User: The target is a cyclic nucleotide-binding protein from Paracoccus.

Target sequence: MKAPLSEAVRKSVLLNGLSEEVRDRLLKDSVQRSYAEGETIFLQGDPARAVFIVLRGFVKLSRMTPGGAEAVVSILGRNRSFAEAMALRGTPYPVTAEAISDCTLLQIDGTRLRHVLLENPEFAIGLLASTFVHFQALVNQIENLKAHTGVQRVAQFLSTLTEAESGPCEVALPYNKRLIAGNLGMQPESLSRAFARLREHGVKVDSSKAVIDDIAQLRLLAQD

Starting minibinder: MKSYLEIFYEILDVFYDHMDEMVEALAEDFGEDNFDKMDKIYEDFESKLLEIFNSEDFKKLLQ

Here is the predicted structure of the unmutated complex.
Amino acid sequence: MKAPLSEAVRKSVLLNGLSEEVRDRLLKDSVQRSYAEGETIFLQGDPARAVFIVLRGFVKLSRMTPGGAEAVVSILGRNRSFAEAMALRGTPYPVTAEAISDCTLLQIDGTRLRHVLLENPEFAIGLLASTFVHFQALVNQIENLKAHTGVQRVAQFLSTLTEAESGPCEVALPYNKRLIAGNLGMQPESLSRAFARLREHGVKVDSSKAVIDDIAQLRLLAQD
Amino acid sequence: MKSYLEIFYEILDVFYDHMDEMVEALAEDFGEDNFDKMDKIYEDFESKLLEIFNSEDFKKLLQ
């Protein structure tokens, strides 16, 4: 077994819990295919025919809404699998997969995947584990976006409390945190996440004040 | 009386139906309204997953 495939067997969540016999059945007739940077692997809406494991390079998964907005769902590197659930569910691919570097992918036929699952129910555990990894990555991405959006609102609010242009400063909060959240159109949890994020940028907030290491940096956060 | 595979596909559908809704909301212009929708999607996901885990069919598989 070639070194990249041997590493995928050891590290891929889809494969690493399987016995050698079950893995060999799953990988029978699998193919390795190369993709150049920018090349499409499959389009959103295509019939799901295969499951993929990244052996080298990076793949972007993205989705376009009917209105033309694009969301990057995930960027997958070596030893990650994708599209396994679509092949099992018999549904079209819900995302476009694109190589964002030169890639080598292991391609496993969806029919093979289904047959191995039916013959070896323990494979369901690996499939659910892989699904949970995809789900958790999406939740984490959403939580990060919520924190960054809230950071901009809070940074702008705090910036209005002083005329200082640079350097350290301390500002008094004009009212309590619950009222601040309401005034900024934020849920309390969103405000808490924004404060936690701002500590990474040298801003410490308590019940009565905010201590800002560098107001110029805070104003830059407010503009992004 | 649901089989092991029927329960597996039910769990899989809960995951992917909710991921699909989350991605759709993420792809639109973001804002508090869309993030509130994402929170509700996550709450429904947890509720539906717990229904499967608490079902008699699932408990029998663990025996």

Model: Every structure and every effect on binding described here is a computational prediction, not a measurement.

User: What does Y4→F + M38→F + L61→V do to the binder?

Model: The result is expected to be a stronger binder, and it becomes the working design. In helix 1, F4 still rests on target P121 and A124, without the tyrosine's hydrogen bond to the P121 backbone. In helix 2, F38 takes over methionine's contact with target I142, while position 61 in helix 3 has no lasting target contact before or after. Binder Y9 also loses a hydrogen bond to target R114. These contacts don't explain the gain, and no single substitution can be credited.

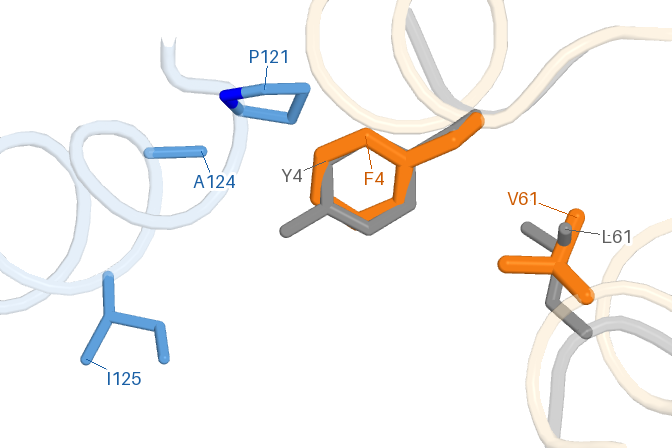
Y4→F and L61→V with target P121, A124 and I125, showing old side chains in gray, new ones in orange and target residues in blue. Only one of the repeated predictions is pictured each time, with dashes for its possible hydrogen bonds; only those that persist from model to model count as bonds in the text.

User: What about M22→L, in helix 1?

Model: The modelled interaction gets stronger, so L22 joins the working design. Methionine lies against target F135, L138, V139 and I142, and leucine keeps all but V139. Binder Y42 meanwhile trades contact with target F135 for a hydrogen bond to E143. Leucine is less flexible than methionine and may fill this hydrophobic patch at a lower cost in ordering its side chain.

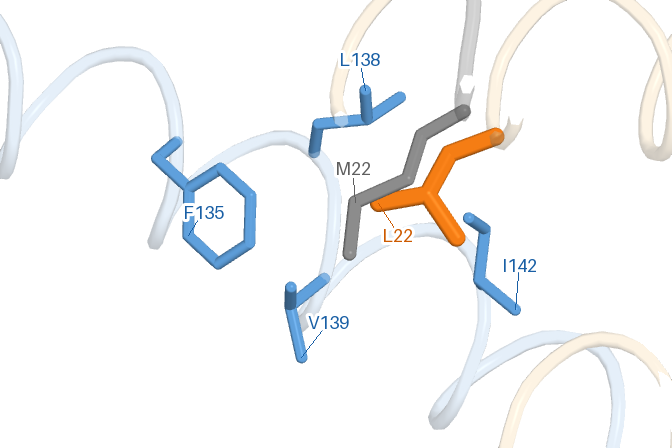
M22→L with target F135, L138, V139 and I142.

User: How does D20→G compare?

Model: It scores below the working design, so D20 stays. The aspartate in helix 1 forms a salt bridge with target R63, which glycine cannot replace. Binder L26 also loses target I142, and the bond from binder Y42 to target E143 disappears. The missing charge pair is a likely cause, though glycine may also loosen the helix.

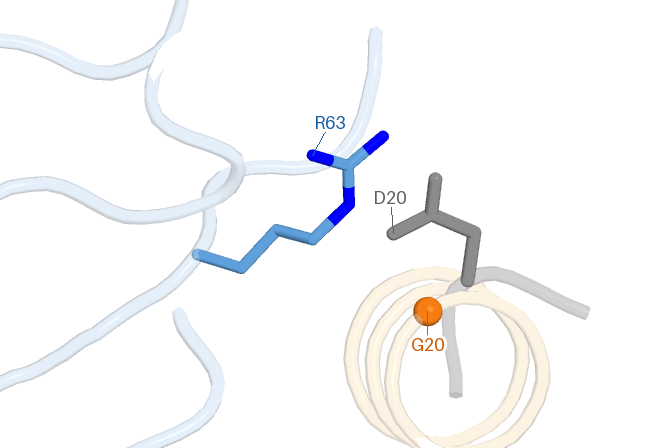
D20→G with target R63.

User: What happens with Y9→F + F15→I + M19→E?

Model: This helix 1 combination is predicted to destabilize the complex and is dropped. F9 gives up target R89 and the hydrogen bond to R114, now present in the working design, and meets L88 instead. I15 keeps target T131 and F135 but loses F132. Where methionine sits against target H134, F135 and L138, E19 only grazes them. A charge on that largely nonpolar surface could be costly, but the trial cannot separate the substitutions.

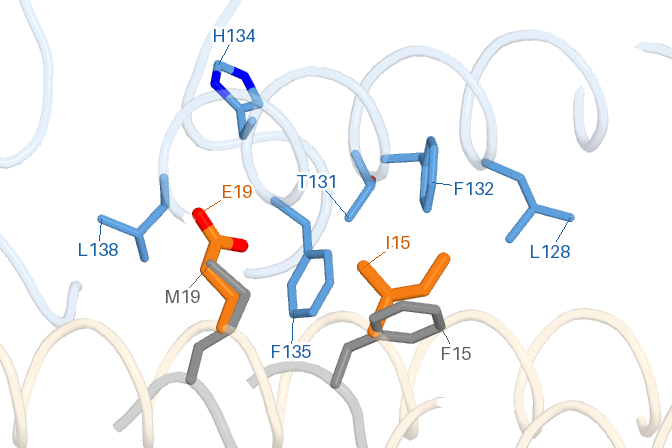
F15→I and M19→E with target L128, T131, F132, H134, F135 and L138.

User: And L5→Y?

Model: It is predicted to be tolerated, with no clear gain, so L5 remains. Near the start of helix 1, leucine touches target L118. Tyrosine also reaches L117 and P121 and forms a hydrogen bond to the L118 backbone. There appears to be room for a ring at this edge of the interface, but extra contacts need not improve the prediction.

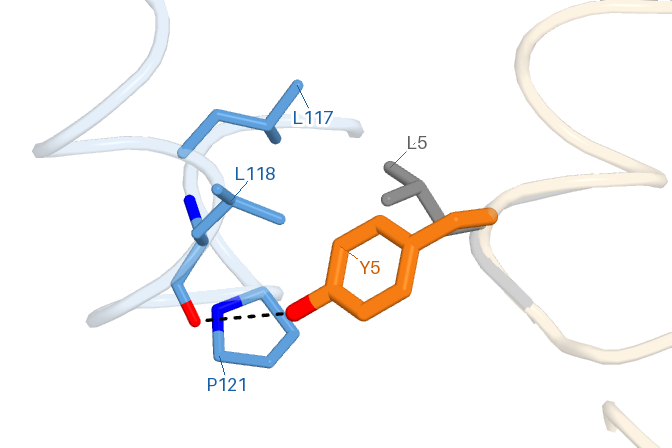
L5→Y, with the old binder laid onto the new pose, beside target L117, L118 and P121.

User: What does Y9→F do alone?

Model: It scores level with the working design, which keeps Y9. Without the hydroxyl, the hydrogen bond to target R114 goes, and the ring lies against L88, R114 and L117. Binder L12 picks up the contact with target R89. The hydrogen bond looks dispensable, which points toward F15→I, M19→E or their combined effect in the earlier setback.

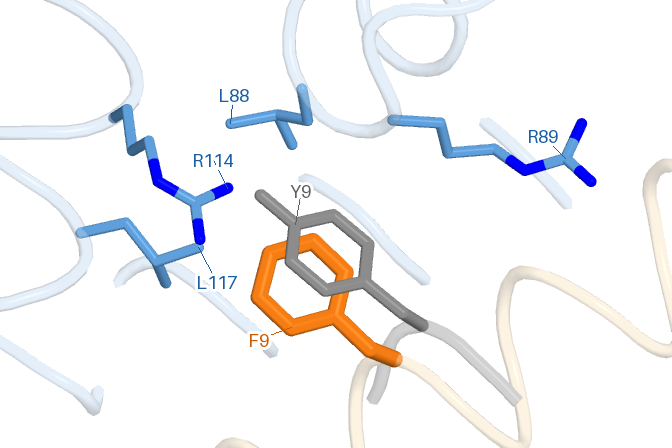
Y9→F with target L88, R89, R114 and L117.

User: How does F15→L fare?

Model: This is expected to be a weaker binder, and F15 is retained. Leucine touches target T131, F132 and F135, just as phenylalanine does. Nearby, however, binder L12 and Y16 both lose target A85, and Y16 loses T131. The cost may come from how leucine seats this stretch of helix 1, since its own partners are unchanged.

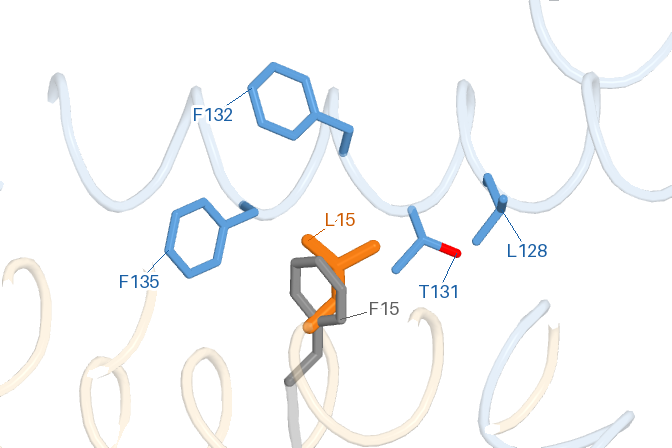
F15→L with target L128, T131, F132 and F135.

User: What comes of I11→V + M19→K + L26→W?

Model: The combination is predicted to be severely damaging and is discarded. No reliable bound arrangement emerges, so the new contacts are unknown. In the working design, these helix 1 residues all cover hydrophobic target surface: I11 on L128, M19 on H134, F135 and L138, and L26 on I142. Shortening the first, charging the second or enlarging the third could each disturb the fit.

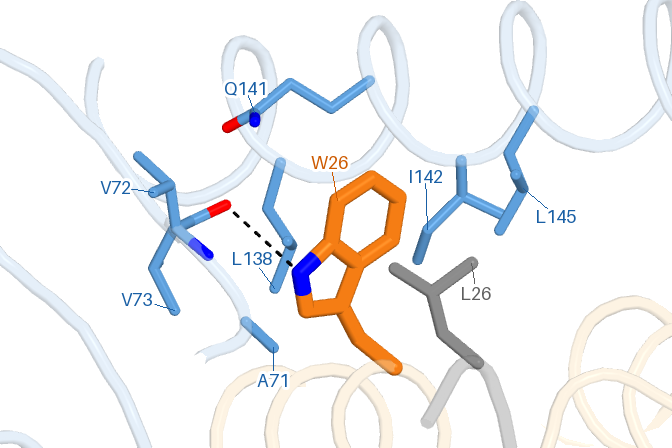
L26→W with target A71, V72, V73, L138, Q141, I142 and L145.

User: What about F15→Y + E24→V + F35→Y?

Model: The modelled interaction is essentially unchanged, and the working design stands. Y15 keeps target T131, F132 and F135, and Y35 in helix 2 stays against target K146, so both sites seem to accommodate a hydroxyl. V24 loses glutamate's salt bridge and only brushes target R63. That bridge may matter less than the one from binder D20, although the other substitutions could mask a cost.

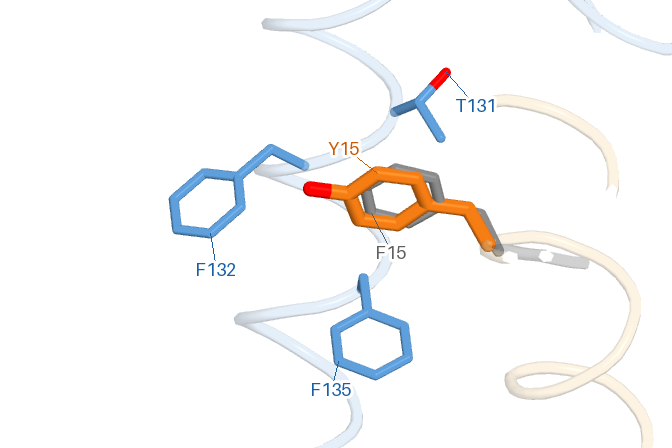
F15→Y with target T131, F132 and F135.

User: What is the effect of L22→T?

Model: It scores far below the working design, so leucine stays. Threonine holds on to target L138 but loses F135 and I142. Further along helix 1, binder L12 and Y16 come away from target A85. Threonine is short, polar and less suited to helices, so it probably cannot span the patch that both leucine and methionine cover.

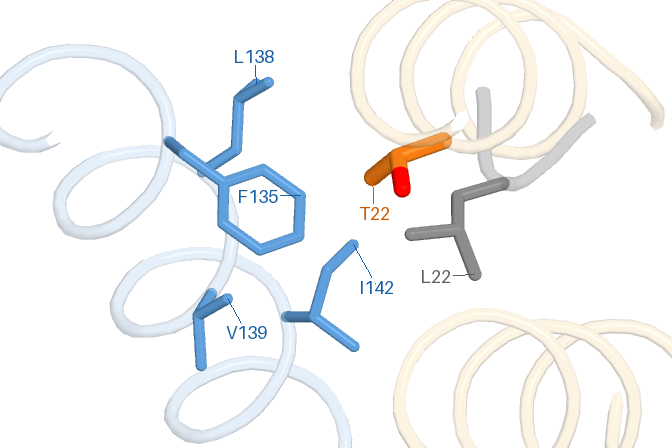
L22→T with target F135, L138, V139 and I142.

User: And A27→F + F35→Q + F38→Y?

Model: Together they are expected to give a much weaker binder and are not kept. At the end of helix 1, alanine just skims target T65 and A71, whereas F27 presses on both and on R63. In helix 2, Q35 replaces ring packing on target K146 with a hydrogen bond, and Y38 touches K146 as well as I142. Binder V23 loses target V73, and the loop residue F30 loses target L145 and K146. The bulky F27 may push its neighbors away, but the helix 2 substitutions could also be responsible.

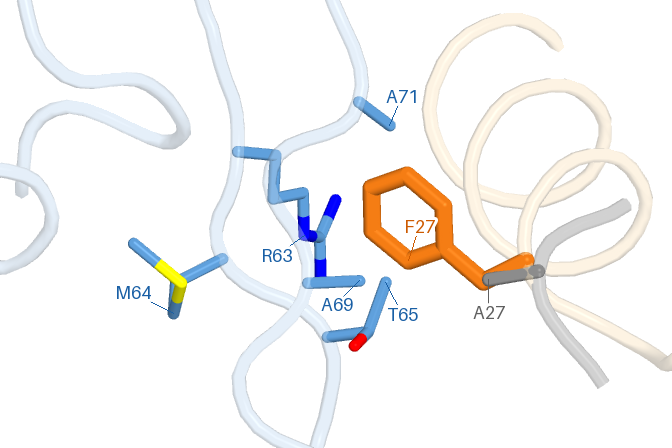
A27→F with target R63, M64, T65, A69 and A71.

User: How about F4→D?

Model: It is predicted to be tolerated, without displacing the working design. Phenylalanine covers target L117, P121 and A124, while aspartate makes no lasting contact. Those contacts apparently contribute little, perhaps because this end of helix 1 is exposed enough for a charge to face water.

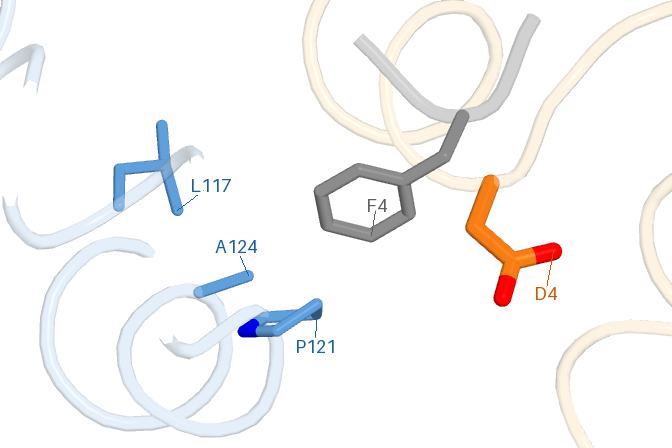
F4→D with target L117, P121 and A124.

User: What does F8→Y do?

Model: The modelled interaction gets much weaker, and F8 remains. Phenylalanine in helix 1 sits in a hydrophobic pocket of target L88, L117, A124, L127 and L128. Tyrosine keeps L127 and L128, touches A85 and forms a hydrogen bond to T131, but leaves the rest. The binder shifts, and its L12 and F15 lose target T131. The pocket probably cannot take the hydroxyl without moving the helix.

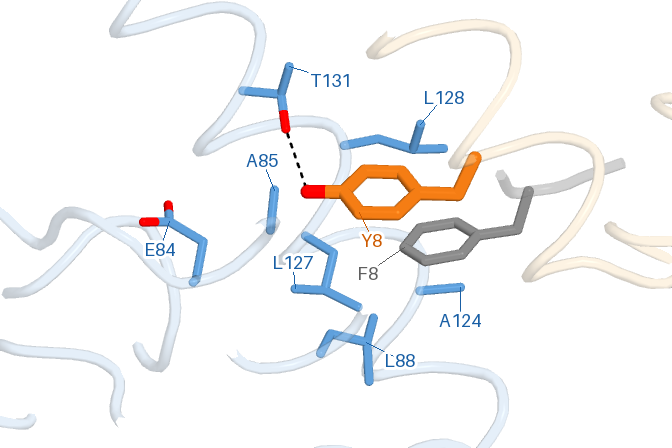
F8→Y with target E84, A85, L88, A124, L127, L128 and T131.

User: What happens with F8→L + F15→S + E24→L?

Model: The set scores about the same as the working design and is not adopted. L8 keeps target L117, A124 and L128 but not L88 or L127. S15 hardly reaches the target residues that phenylalanine covers, and L24 lies against target R63 without a salt bridge. Binder H18 and L49 gain target F135 and F132, respectively, which may compensate for the missing ring. So position 15 need not always be aromatic, and the contacts don't fully explain why leucine there fares worse than this set.

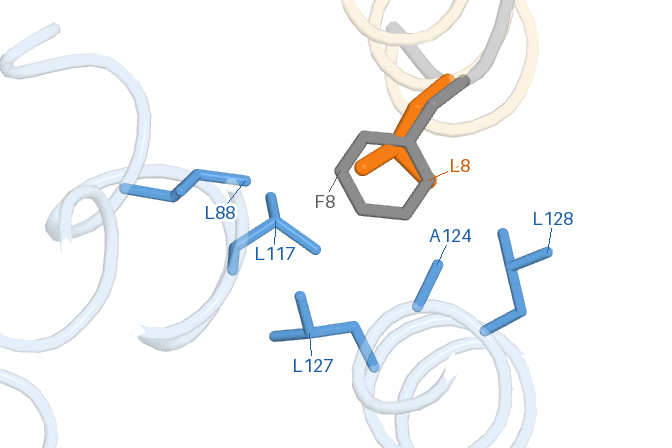
F8→L with target L88, L117, A124, L127 and L128.

User: And F8→L by itself?

Model: Predicted binding holds steady, so the working design keeps F8. Leucine again touches target L117, A124 and L128 while losing L88 and L127, and binder F35 gains target T149. Set beside tyrosine, this suggests that the pocket accepts a smaller nonpolar side chain far more readily than a longer one with a polar tip.

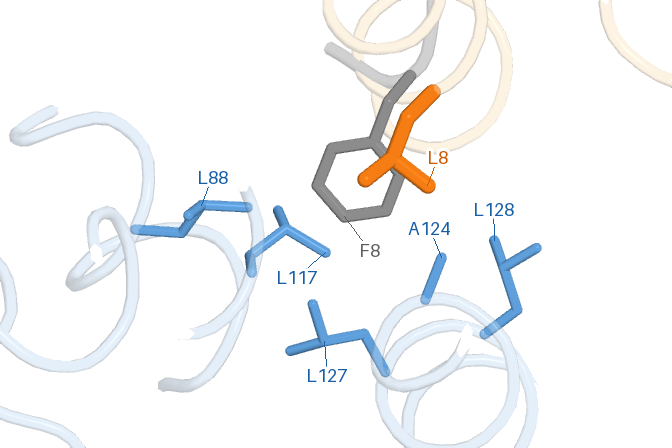
F8→L alone with target L88, L117, A124, L127 and L128.

User: What about Y9→W?

Model: Tryptophan is predicted to be neutral and is not carried forward. It keeps target R89, adds L88 and loses the hydrogen bond to R114. Tyrosine, phenylalanine and tryptophan all fare alike, so this site appears undemanding about which ring it gets.

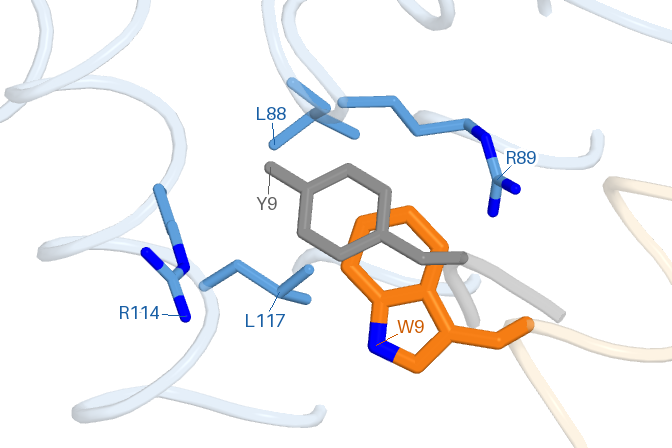
Y9→W with target L88, R89, R114 and L117.

User: Which design is best overall?

Model: It is the one carrying Y4→F + M22→L + M38→F + L61→V, which scores above the start and has a confidently predicted interface.

Final sequence: MKSFLEIFYEILDVFYDHMDELVEALAEDFGEDNFDKFDKIYEDFESKLLEIFNSEDFKKVLQ

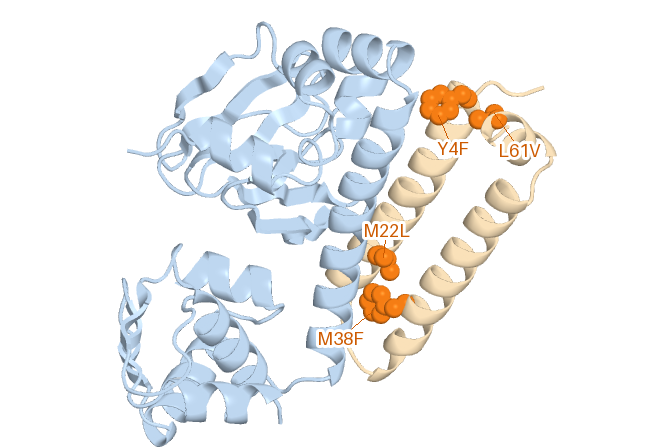
The whole final complex, with the target in pale blue, the binder in pale orange and side chains that differ from the start as orange spheres.

User: What does this target want from a binder?

Model: The predictions favor a long helix laying nonpolar side chains along the target's helical surface. Binder position 8 suits phenylalanine or leucine in the pocket around target L117, A124 and L128. Position 22 does best with leucine against target F135, L138 and I142. At position 15, phenylalanine is a safe choice, while tyrosine and serine are tolerated within combinations. Aspartate at 20 is favored beside target R63.

Binder I11, M19 and L26 extend the hydrophobic strip, and helix 2 adds F38 on target I142 and Y42 on V139 and E143, though none is tested alone. Positions 4, 5 and 9 appear more forgiving, as does 24 within combinations.

The predictions argue against tyrosine at 8, leucine at 15, glycine at 20 and threonine at 22. A charge at 19 and large rings at 26 or 27 are suspect too, but only from combined substitutions.